# Side-chain replacements in a nanobody against a phage cold-shock domain protein

The starting design was a 114-residue nanobody, modelled with all three CDR loops and part of its framework against a cold-shock domain (CSD) protein from an uncultured Caudovirales phage. Every structure and outcome here was computed, and none was measured.

Target: MSDLEVYSGEVVWFHVEYGYGFITWQKDGVDQPDMFAHFSDIVLEGFKLLKAGQQVTFSLGTNNEGRPKATDIRIVG

Starting design: QVQLQESGGGLVQAGGSLRLSCAASGSIYIIRQMGWYRQAPGKQREFVAISSRSGGYSAGSVKGRFTISRDNAKNTVYLQMNSLEPEDTAVYYCNVPDPRGFYWGQGTQVTVSA

Predicted complex (target, then binder):
């Protein structure tokens, strides 16, 4: 867990075969750069994927190259 | 398929500036994010900066020295590199994540001499 704060966002798109996508989100009501999402960070039983339009929660982290990414991604509802 | 054309690299003395450009073509989707990575000889590729529709983010190692911007009408991202240091020497790669792939440019060499 790389950040204790939890944010809400909406999935823009998710590439099922390569297992990544992007989430739009705001911090304190201010739009943020799209957040990178990787399948390995999705908290879900079974196949880990997202779909455009899904509402999610997540925390902030970085991948092994230093790119900002979502962690502990959970589908709301 | 998305095609990426980088330009603007070259040789510069420490303390100098360069401006990199990357133009994207061939996308059938709105390009939401464009970015830059770099790879120095013998090192792993590292993230440099991204520009999204609602702002951008730069790696801590270049924050304050590099500024990323984009022209959405031209699908072109720019990296303004100021106060260059020898440690910034690398091939700089443009990157566009797209619903059909994670596309890369061919790279442009930046060399910073002492």
């Amino acid at each position: 867990m790389s950040d204790l704060e939890v944010y809400s966002g909406e999935v823009v798109w998710f590439h099922v075969e390569y297992g990544y996508g992007f989430i739009t989100w705001q911090k304190d009501g201010v739009d943020q750069p799209d957040m990178f999402a990787h399948f390995s960070d999705i908290v879900l039983e079974g196949f880990k994927l997202l779909k455009a339009g899904q509402q999610v929660t997540f925390s902030l982290g970085t991948n092994n190259e230093g790119r900002p990414k979502a962690t502990d991604i959970r589908i709301v509802g | 398929q998305v095609q990426l054309q980088e330009s603007g690299g070259g040789l510069v003395q420490a303390g100098g500036s360069l401006r990199l450009s990357c133009a994207a073509s061939g996308s059938i989707y709105i390009i939401r994010q464009m970015g830059w990575y770099r790879q120095a000889p013998g090192k792993q590729r590292e993230f440099v900066a991204i520009s999204s529709r609602s702002g951008g983010y730069s790696a801590g190692s270049v924050k304050g020295r590099f500024t990323i911007s984009r022209d959405n009408a031209k699908n072109t991202v720019y990296l303004q590199m100021n106060s260059l240091e020898p440690e910034d020497t690398a091939v700089y790669y443009c990157n566009v994540p797209d619903p059909r792939g994670f596309y890369w440019g061919q790279g442009t060499q930046v060399t910073v001499s002492a």

Numbering runs sequentially along each chain, not by an antibody scheme. The binder's CDR3 lay over the target's aromatic Trp13, His15, Tyr20 and Phe22. CDR1 reached target Val12, Phe22, Asp34 and Arg67, while CDR2 met the target loop from Asp31 to Asp34, as well as Pro68. The binder's framework residues Tyr37, Arg45 and Phe47 held the target stretch from Glu65 to Pro68. All replacements below were made in the binder, each time in the working design, meaning the best one so far.

## 1. Positions 55, 56 and 57

Gly55 to His, Gly56 to Phe and Tyr57 to Lys together scored far below the starting design. No reliable pose emerged. The glycines had grazed target Pro33, and the tyrosine had rested on target Pro68. Crowding by the new rings or loss of the tyrosine could each have been responsible.

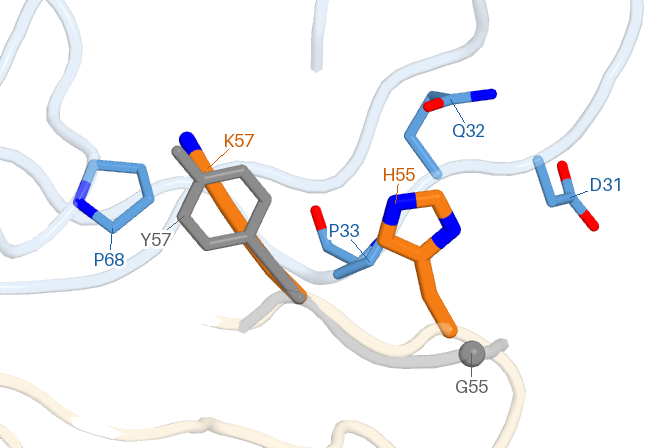
Gly55 to His and Tyr57 to Lys are overlaid on the earlier pose near target Pro33 and Pro68, with old side chains gray, new ones orange and target residues blue. The close-ups each come from a single predicted structure, whose polar contacts are dashed; the text counts only contacts that most of the models share.

## 2. Positions 52 and 54

With Ser52 to His and Ser54 to Asp, computed binding fell steeply. The binder could not be placed with confidence. The serines had hydrogen-bonded to the target backbone at Asp34 and Gln32, respectively. Histidine may have been too bulky, and the new aspartate may have been repelled by target Asp31.

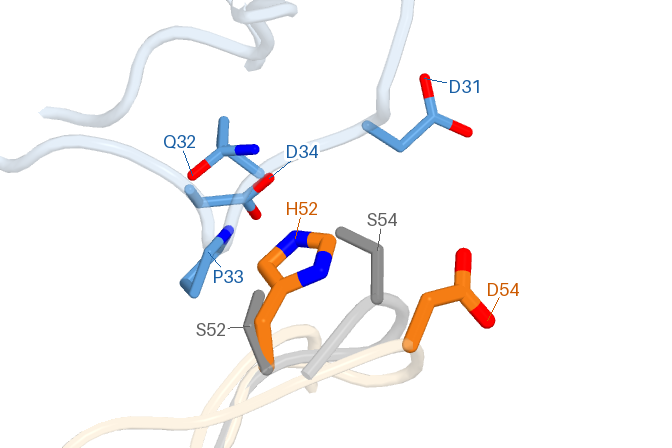
Ser52 to His and Ser54 to Asp are overlaid on the earlier pose beside target Asp31 to Asp34.

## 3. Positions 32, 95 and 97

Arg32 to Lys, Asn95 to Tyr and Pro97 to Ile brought a large predicted loss. The pose became uncertain. Arg32 had lain against target Val12 and formed a salt bridge with Asp34, Asn95 had hydrogen-bonded to target Arg67, and Pro97 had rested on target Phe22. With all three altered, no single cause stood out.

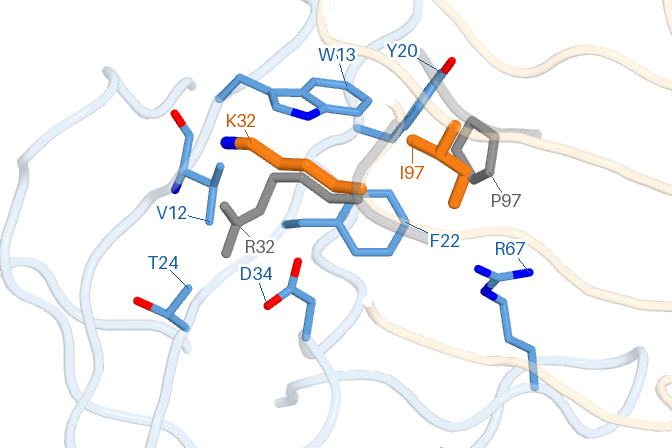
Pro97 to Ile and Arg32 to Lys are overlaid on the earlier pose near target Val12, Phe22 and Asp34.

## 4. Positions 33, 54 and 101

The variant with Gln33 to Tyr, Ser54 to Glu and Gly101 to Leu was far inferior by the score. It had no dependable pose. Gln33 had touched target Phe22 and hydrogen-bonded to Arg67 and the Asp34 backbone, while Gly101 had bonded through its backbone to target Tyr20. Added bulk at either site may have clashed, and position 54 again put an acid near target Asp31.

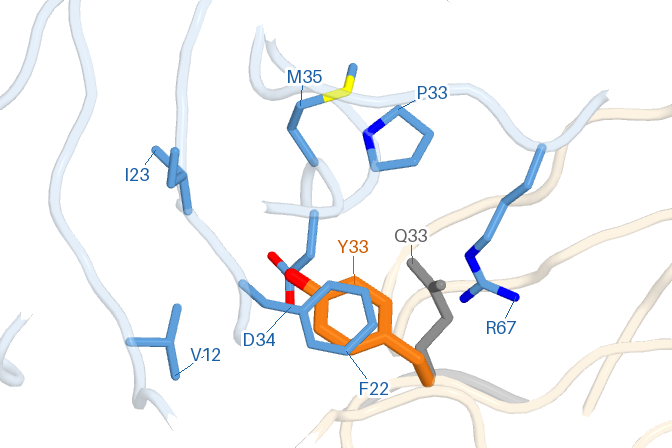
Gln33 to Tyr is overlaid on the earlier pose among target Phe22, Asp34 and Arg67.

## 5. Positions 32 and 52

Arg32 to Phe with Ser52 to Ala sent computed binding sharply down. The model settled on no convincing arrangement. Both old side chains had made polar contacts with target Asp34, which neither phenylalanine nor alanine could reproduce, a plausible reason for the drop.

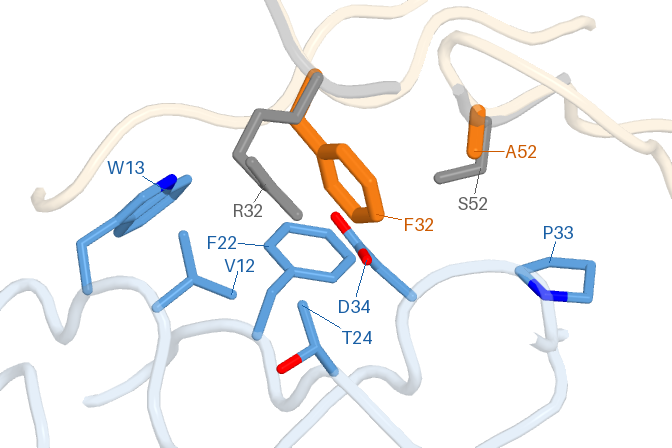
Arg32 to Phe and Ser52 to Ala are overlaid on the earlier pose near target Val12, Pro33 and Asp34.

## 6. Position 57

Tyr57 to Ser, made alone, scored far below the starting design. This one replacement left the pose unresolved. Serine kept a hydroxyl but lacked the ring that had covered target Pro68. Aromatic rings stack well on proline, so that packing was probably an important anchor.

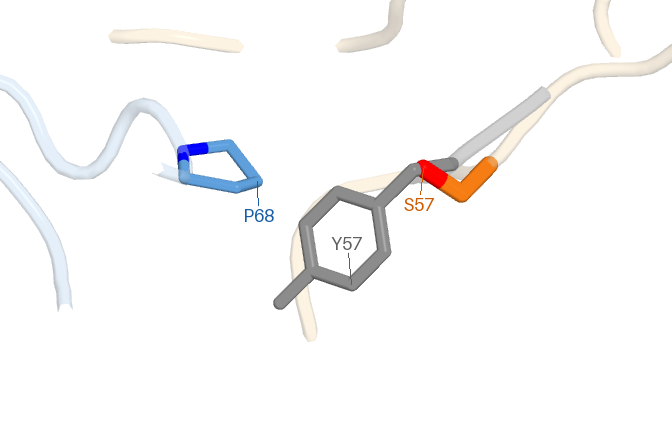
Tyr57 to Ser is overlaid on the earlier pose beside target Pro68.

## 7. Positions 33 and 98

Gln33 to Asn and Asp98 to Ser produced a predicted gain, and the variant became the working design. The shorter amide stayed against target Phe22 and hydrogen-bonded to Asp34 itself, giving up the bonds to Arg67 and the Asp34 backbone. Ser98 only brushed the target's aromatic patch, and the backbone bonds from binder positions 98 and 101 to target Tyr20 disappeared.

Elsewhere, binder Arg32, Ile50 and Tyr57 gained packing against target Asp34, Phe22 and Pro33, respectively. A closer fit there may have outweighed the lost bonds, though neither replacement could be credited alone.

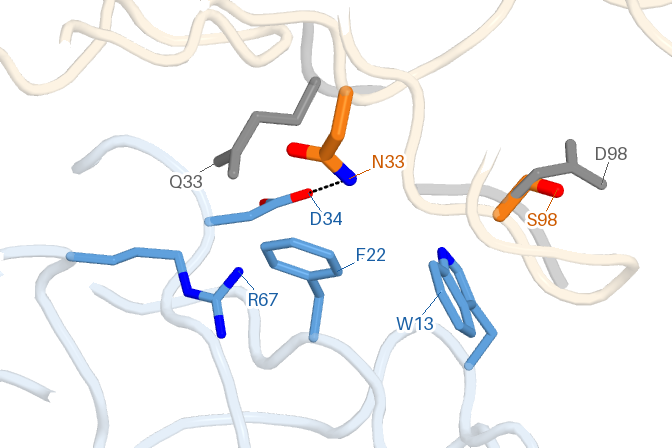
Gln33 to Asn and Asp98 to Ser are shown with target Trp13, Phe22, Asp34 and Arg67.

## 8. Positions 28, 58 and 102

Ile28 to Thr, Ser58 to Asp and Phe102 to Trp were together superior by the score, and all were carried forward. Positions 28 and 58 had no lasting target contact before or after. Phe102 had leaned on target Tyr20 with a backbone hydrogen bond; tryptophan also packed and bonded there, and reached target Phe36 besides. A broader ring plausibly suited this aromatic surface, but its contribution was not isolated.

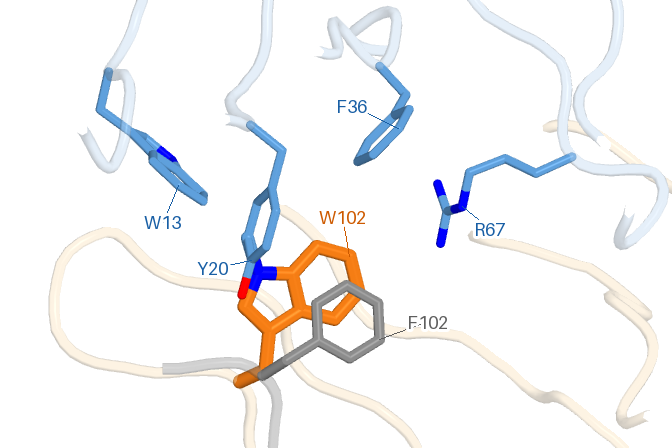
Phe102 to Trp is shown with target Trp13, Tyr20, Phe36 and Arg67.

## 9. Position 98

Ser98 to Gly was inferior by the score and was not kept. Both residues only skimmed target Trp13, so direct contact did not explain the result. Binder Trp102 gained packing on target Arg67, but Asn33 left target Phe22, Ser52 lost its bond to the target's Asp34 backbone, and Tyr57 lost one it had acquired to target Trp25. Glycine's flexibility may have loosened CDR3 and, indirectly, the wider fit.

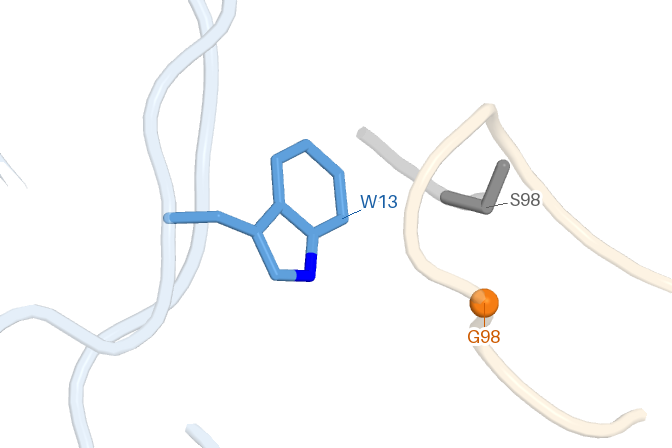
Ser98 to Gly is shown beside target Trp13.

## 10. Positions 33, 55 and 57

A large predicted loss followed Asn33 to Val, Gly55 to His and Tyr57 to Ile. No trustworthy complex was obtained. Valine could not supply the side-chain bond to target Asp34, and histidine added bulk near target Pro33. Isoleucine removed a tyrosine that by then lay across target Pro33, Met35 and Pro68, with bonds to Trp25 and the Pro33 backbone. Variant 6 suggested that losing this ring might have been enough.

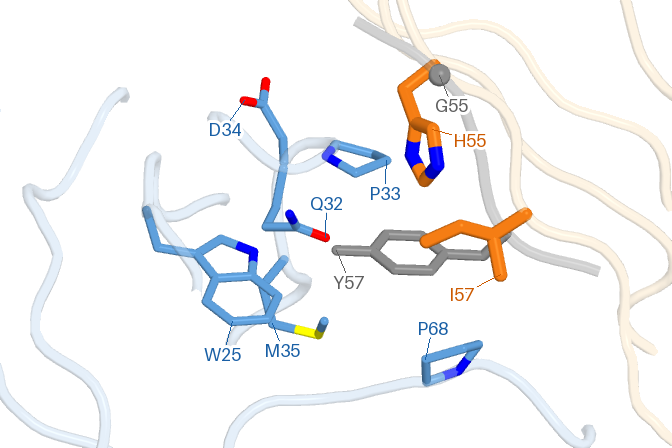
Tyr57 to Ile and Gly55 to His are overlaid on the earlier pose near target Trp25, Pro33, Met35 and Pro68.

## 11. Position 55

Gly55 to Ala raised computed binding and entered the working design. Glycine had grazed only target Pro33, whereas alanine lightly touched Asp31, Gln32 and Pro33. Meanwhile binder Asn33 lost its packing on target Phe22, and Tyr57 lost its bonds to target Trp25 and Pro33. The contacts alone hardly explained the gain; the methyl group may have filled a small gap or steadied CDR2.

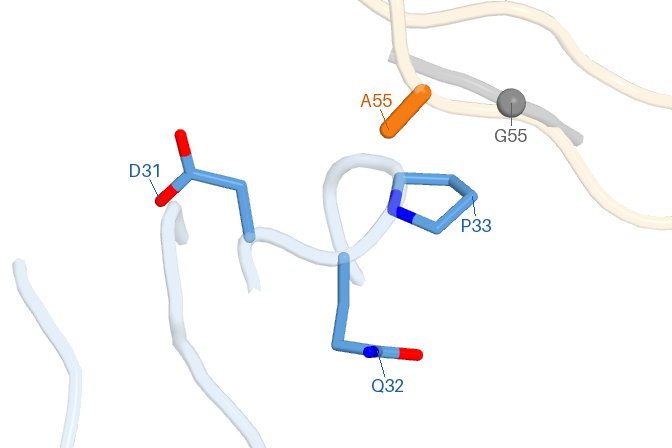
Gly55 to Ala is shown with target Asp31, Gln32 and Pro33.

## 12. Positions 55, 99 and 102

Ala55 to Ser, Pro99 to Met and Trp102 to Thr scored far below the working design. The binder's placement was left in doubt. Pro99 had sat on target Trp13 with a backbone bond to His15, and Trp102 had covered target Tyr20, Phe36 and Arg67. Removing both rings probably weakened packing on the aromatic patch, although the hydroxyl added at 55 could also have contributed.

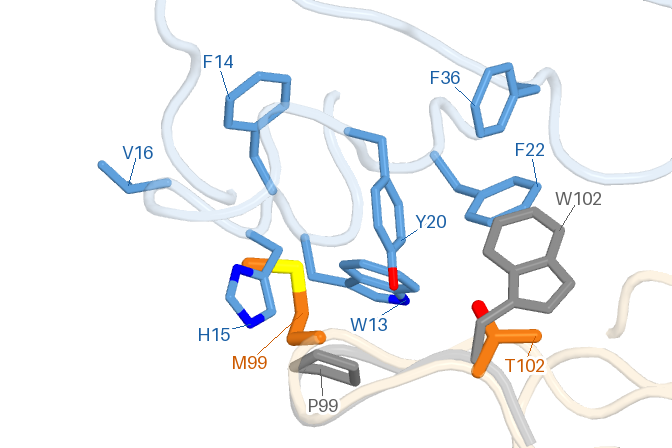
Pro99 to Met and Trp102 to Thr are overlaid on the earlier pose near target Trp13, His15, Tyr20 and Phe36.

## 13. Positions 50, 54 and 56

Ile50 to Val, Ser54 to Thr and Gly56 to Thr scored above the working design and were carried forward. Position 50 moved its packing from target Phe22 to Pro33. Ser54 had by then lost steady contact, whereas Thr54 hydrogen-bonded to target Asp31, a natural partner for a neutral hydroxyl. Thr56, like glycine, merely brushed target Pro33.

Binder Asn33 gained a bond to the target's Asp34 backbone, Ala55 settled against target Asp31, and Trp102 reached target Phe22. Ser52 lost its hold on target Asp34, and Pro99 its bond to target His15. The interface seemed to have resettled, with the credit belonging to the three replacements as a set.

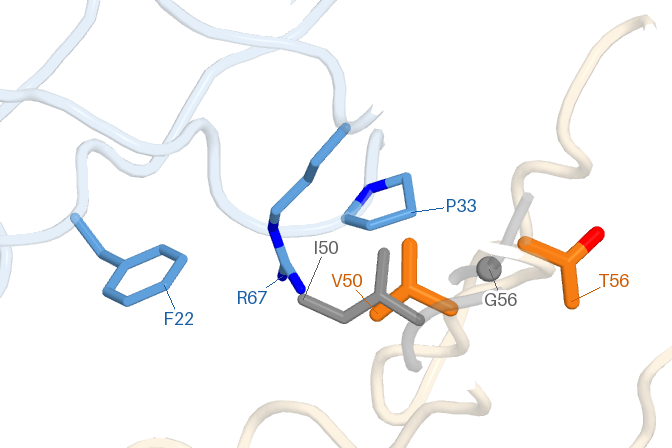
Ile50 to Val and Gly56 to Thr are shown with target Phe22, Pro33 and Arg67.

## 14. Positions 32 and 50

Computed binding dropped heavily with Arg32 to Phe and Val50 to Gln. No credible pose remained. Phenylalanine could not form the salt bridge to target Asp34, and glutamine put a longer, polar group where valine had met target Pro33. Either might have been responsible.

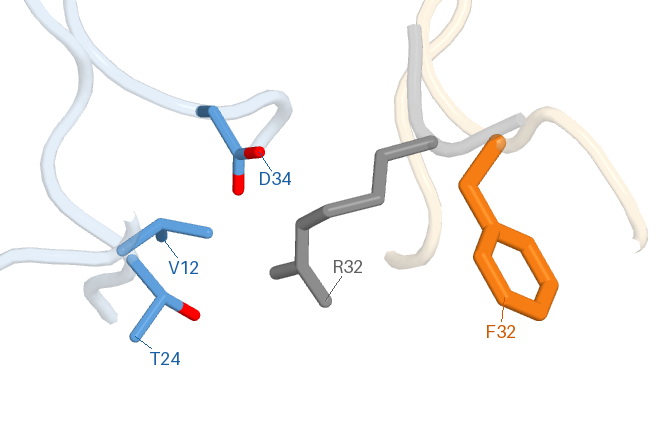
Arg32 to Phe is overlaid on the earlier pose near target Val12, Thr24 and Asp34.

## 15. Position 50

Val50 to Leu was far inferior by the score. The pose shifted, and leucine only glanced off target Pro33 and Asp34. Binder Asn33 lost its bond to the target's Asp34 backbone, while Thr54 and Ala55 both lost target Asp31. Since the equally large isoleucine had been accommodated earlier, shape probably mattered more than size: valine and isoleucine branch next to the backbone, leucine one carbon farther out.

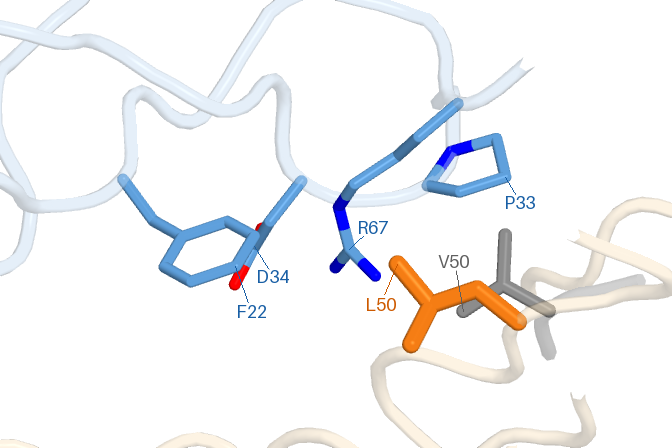
Val50 to Leu is shown with target Phe22, Pro33, Asp34 and Arg67.

## 16. Positions 32 and 54

Arg32 to Lys with Thr54 to Tyr gave a large predicted loss. The docking was too uncertain to interpret. Lysine kept the charge but lacked arginine's flat, forked tip for pairing with target Asp34. Tyrosine may also have been too long to keep threonine's bond to target Asp31.

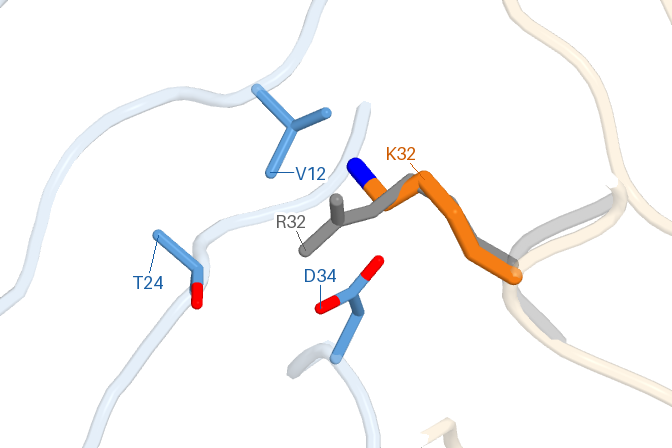
Arg32 to Lys is overlaid on the earlier pose near target Val12, Thr24 and Asp34.

## 17. Positions 33, 55 and 99

The combination of Asn33 to Tyr, Ala55 to Pro and Pro99 to Phe scored far below the working design. A well-defined pose was lacking. Tyrosine displaced the amide bonded to target Asp34, proline constrained the backbone beside target Asp31 to Pro33, and phenylalanine enlarged the residue on target Trp13. Any of these could have upset the fit.

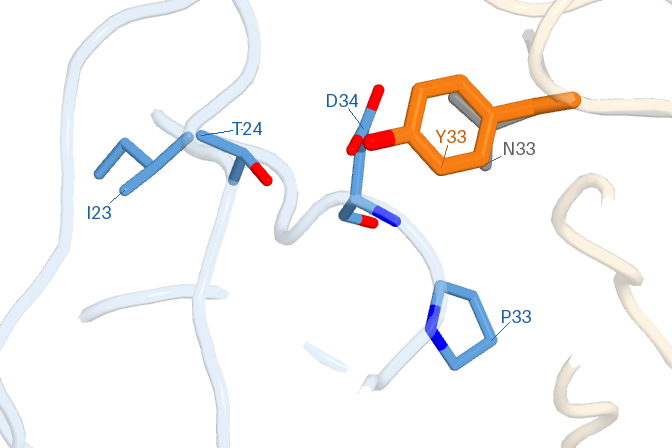
Asn33 to Tyr is overlaid on the earlier pose near target Thr24, Pro33 and Asp34.

## 18. Positions 33, 52 and 55

After Asn33 to Leu, Ser52 to Tyr and Ala55 to Tyr, computed binding went down sharply. The binder found no secure position. Leucine resembled asparagine in outline but could not make its side-chain bonds to target Asp34. The tyrosines replaced small residues lying against target Pro33 and may have crowded that loop.

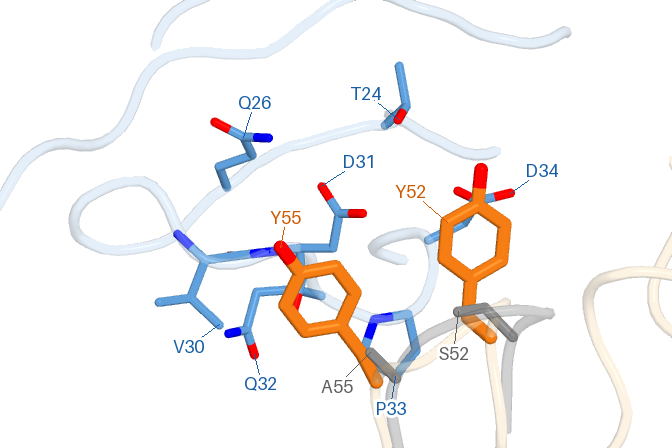
Ser52 to Tyr and Ala55 to Tyr are overlaid on the earlier pose beside target Asp31 to Asp34.

## 19. Positions 32 and 95

Arg32 to Gln and Asn95 to Ile were far inferior by the score. The resulting pose was unreliable. Neutral glutamine could not keep the salt bridge to target Asp34. Asn95 had by then only faint contact with target Arg67, which made the lost charge the likelier cause, though this was not tested separately.

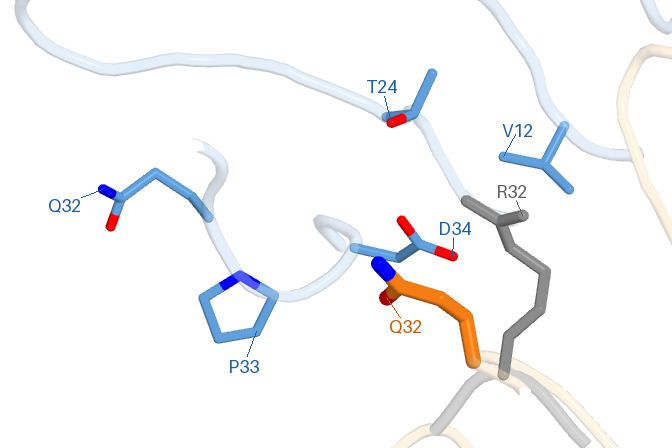
Arg32 to Gln is shown with target Val12, Thr24 and Asp34.

## The final design

Variant 13 was the best overall, scoring far above the start with a confidently predicted interface. It carried Ile28 to Thr, Gln33 to Asn, Ile50 to Val, Ser54 to Thr, Gly55 to Ala, Gly56 to Thr, Ser58 to Asp, Asp98 to Ser and Phe102 to Trp.

Final design: QVQLQESGGGLVQAGGSLRLSCAASGSTYIIRNMGWYRQAPGKQREFVAVSSRTATYDAGSVKGRFTISRDNAKNTVYLQMNSLEPEDTAVYYCNVPSPRGWYWGQGTQVTVSA

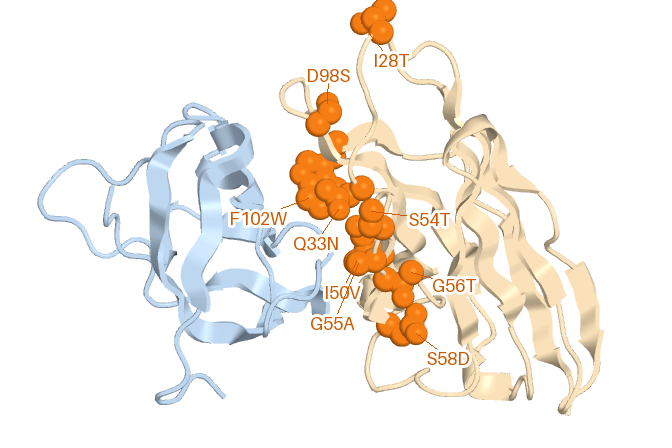
The whole final complex is shown with the target pale blue, the binder pale orange and side chains that differ from the start as orange spheres.

## What the predictions favor against this target

Around target Asp34, the predictions favored the binder's Arg32 for a salt bridge and Asn33 for hydrogen bonds. Every variant that replaced Arg32, or put a hydrophobic or aromatic residue at 33, scored far lower, though always with other replacements present.

Along target Asp31 to Pro33, they favored compact binder side chains: Val50, Ser52, a neutral hydroxyl at Thr54, and Ala55. Rings suited the other surfaces, with binder Tyr57 on target Pro68, Pro97 on Phe22, Pro99 on Trp13, and Trp102 across Tyr20, Phe22 and Phe36. The binder's framework Tyr37, Arg45 and Phe47 held target Glu65 to Pro68 in both the starting and final models, but were never varied.

The clearest things to avoid, each tested alone, were serine at binder position 57, leucine at 50 and, less severely, glycine at 98. On the weaker evidence of combined replacements, the predictions also disfavored acids at 54, bulky rings from 52 to 56, and a small residue at 102.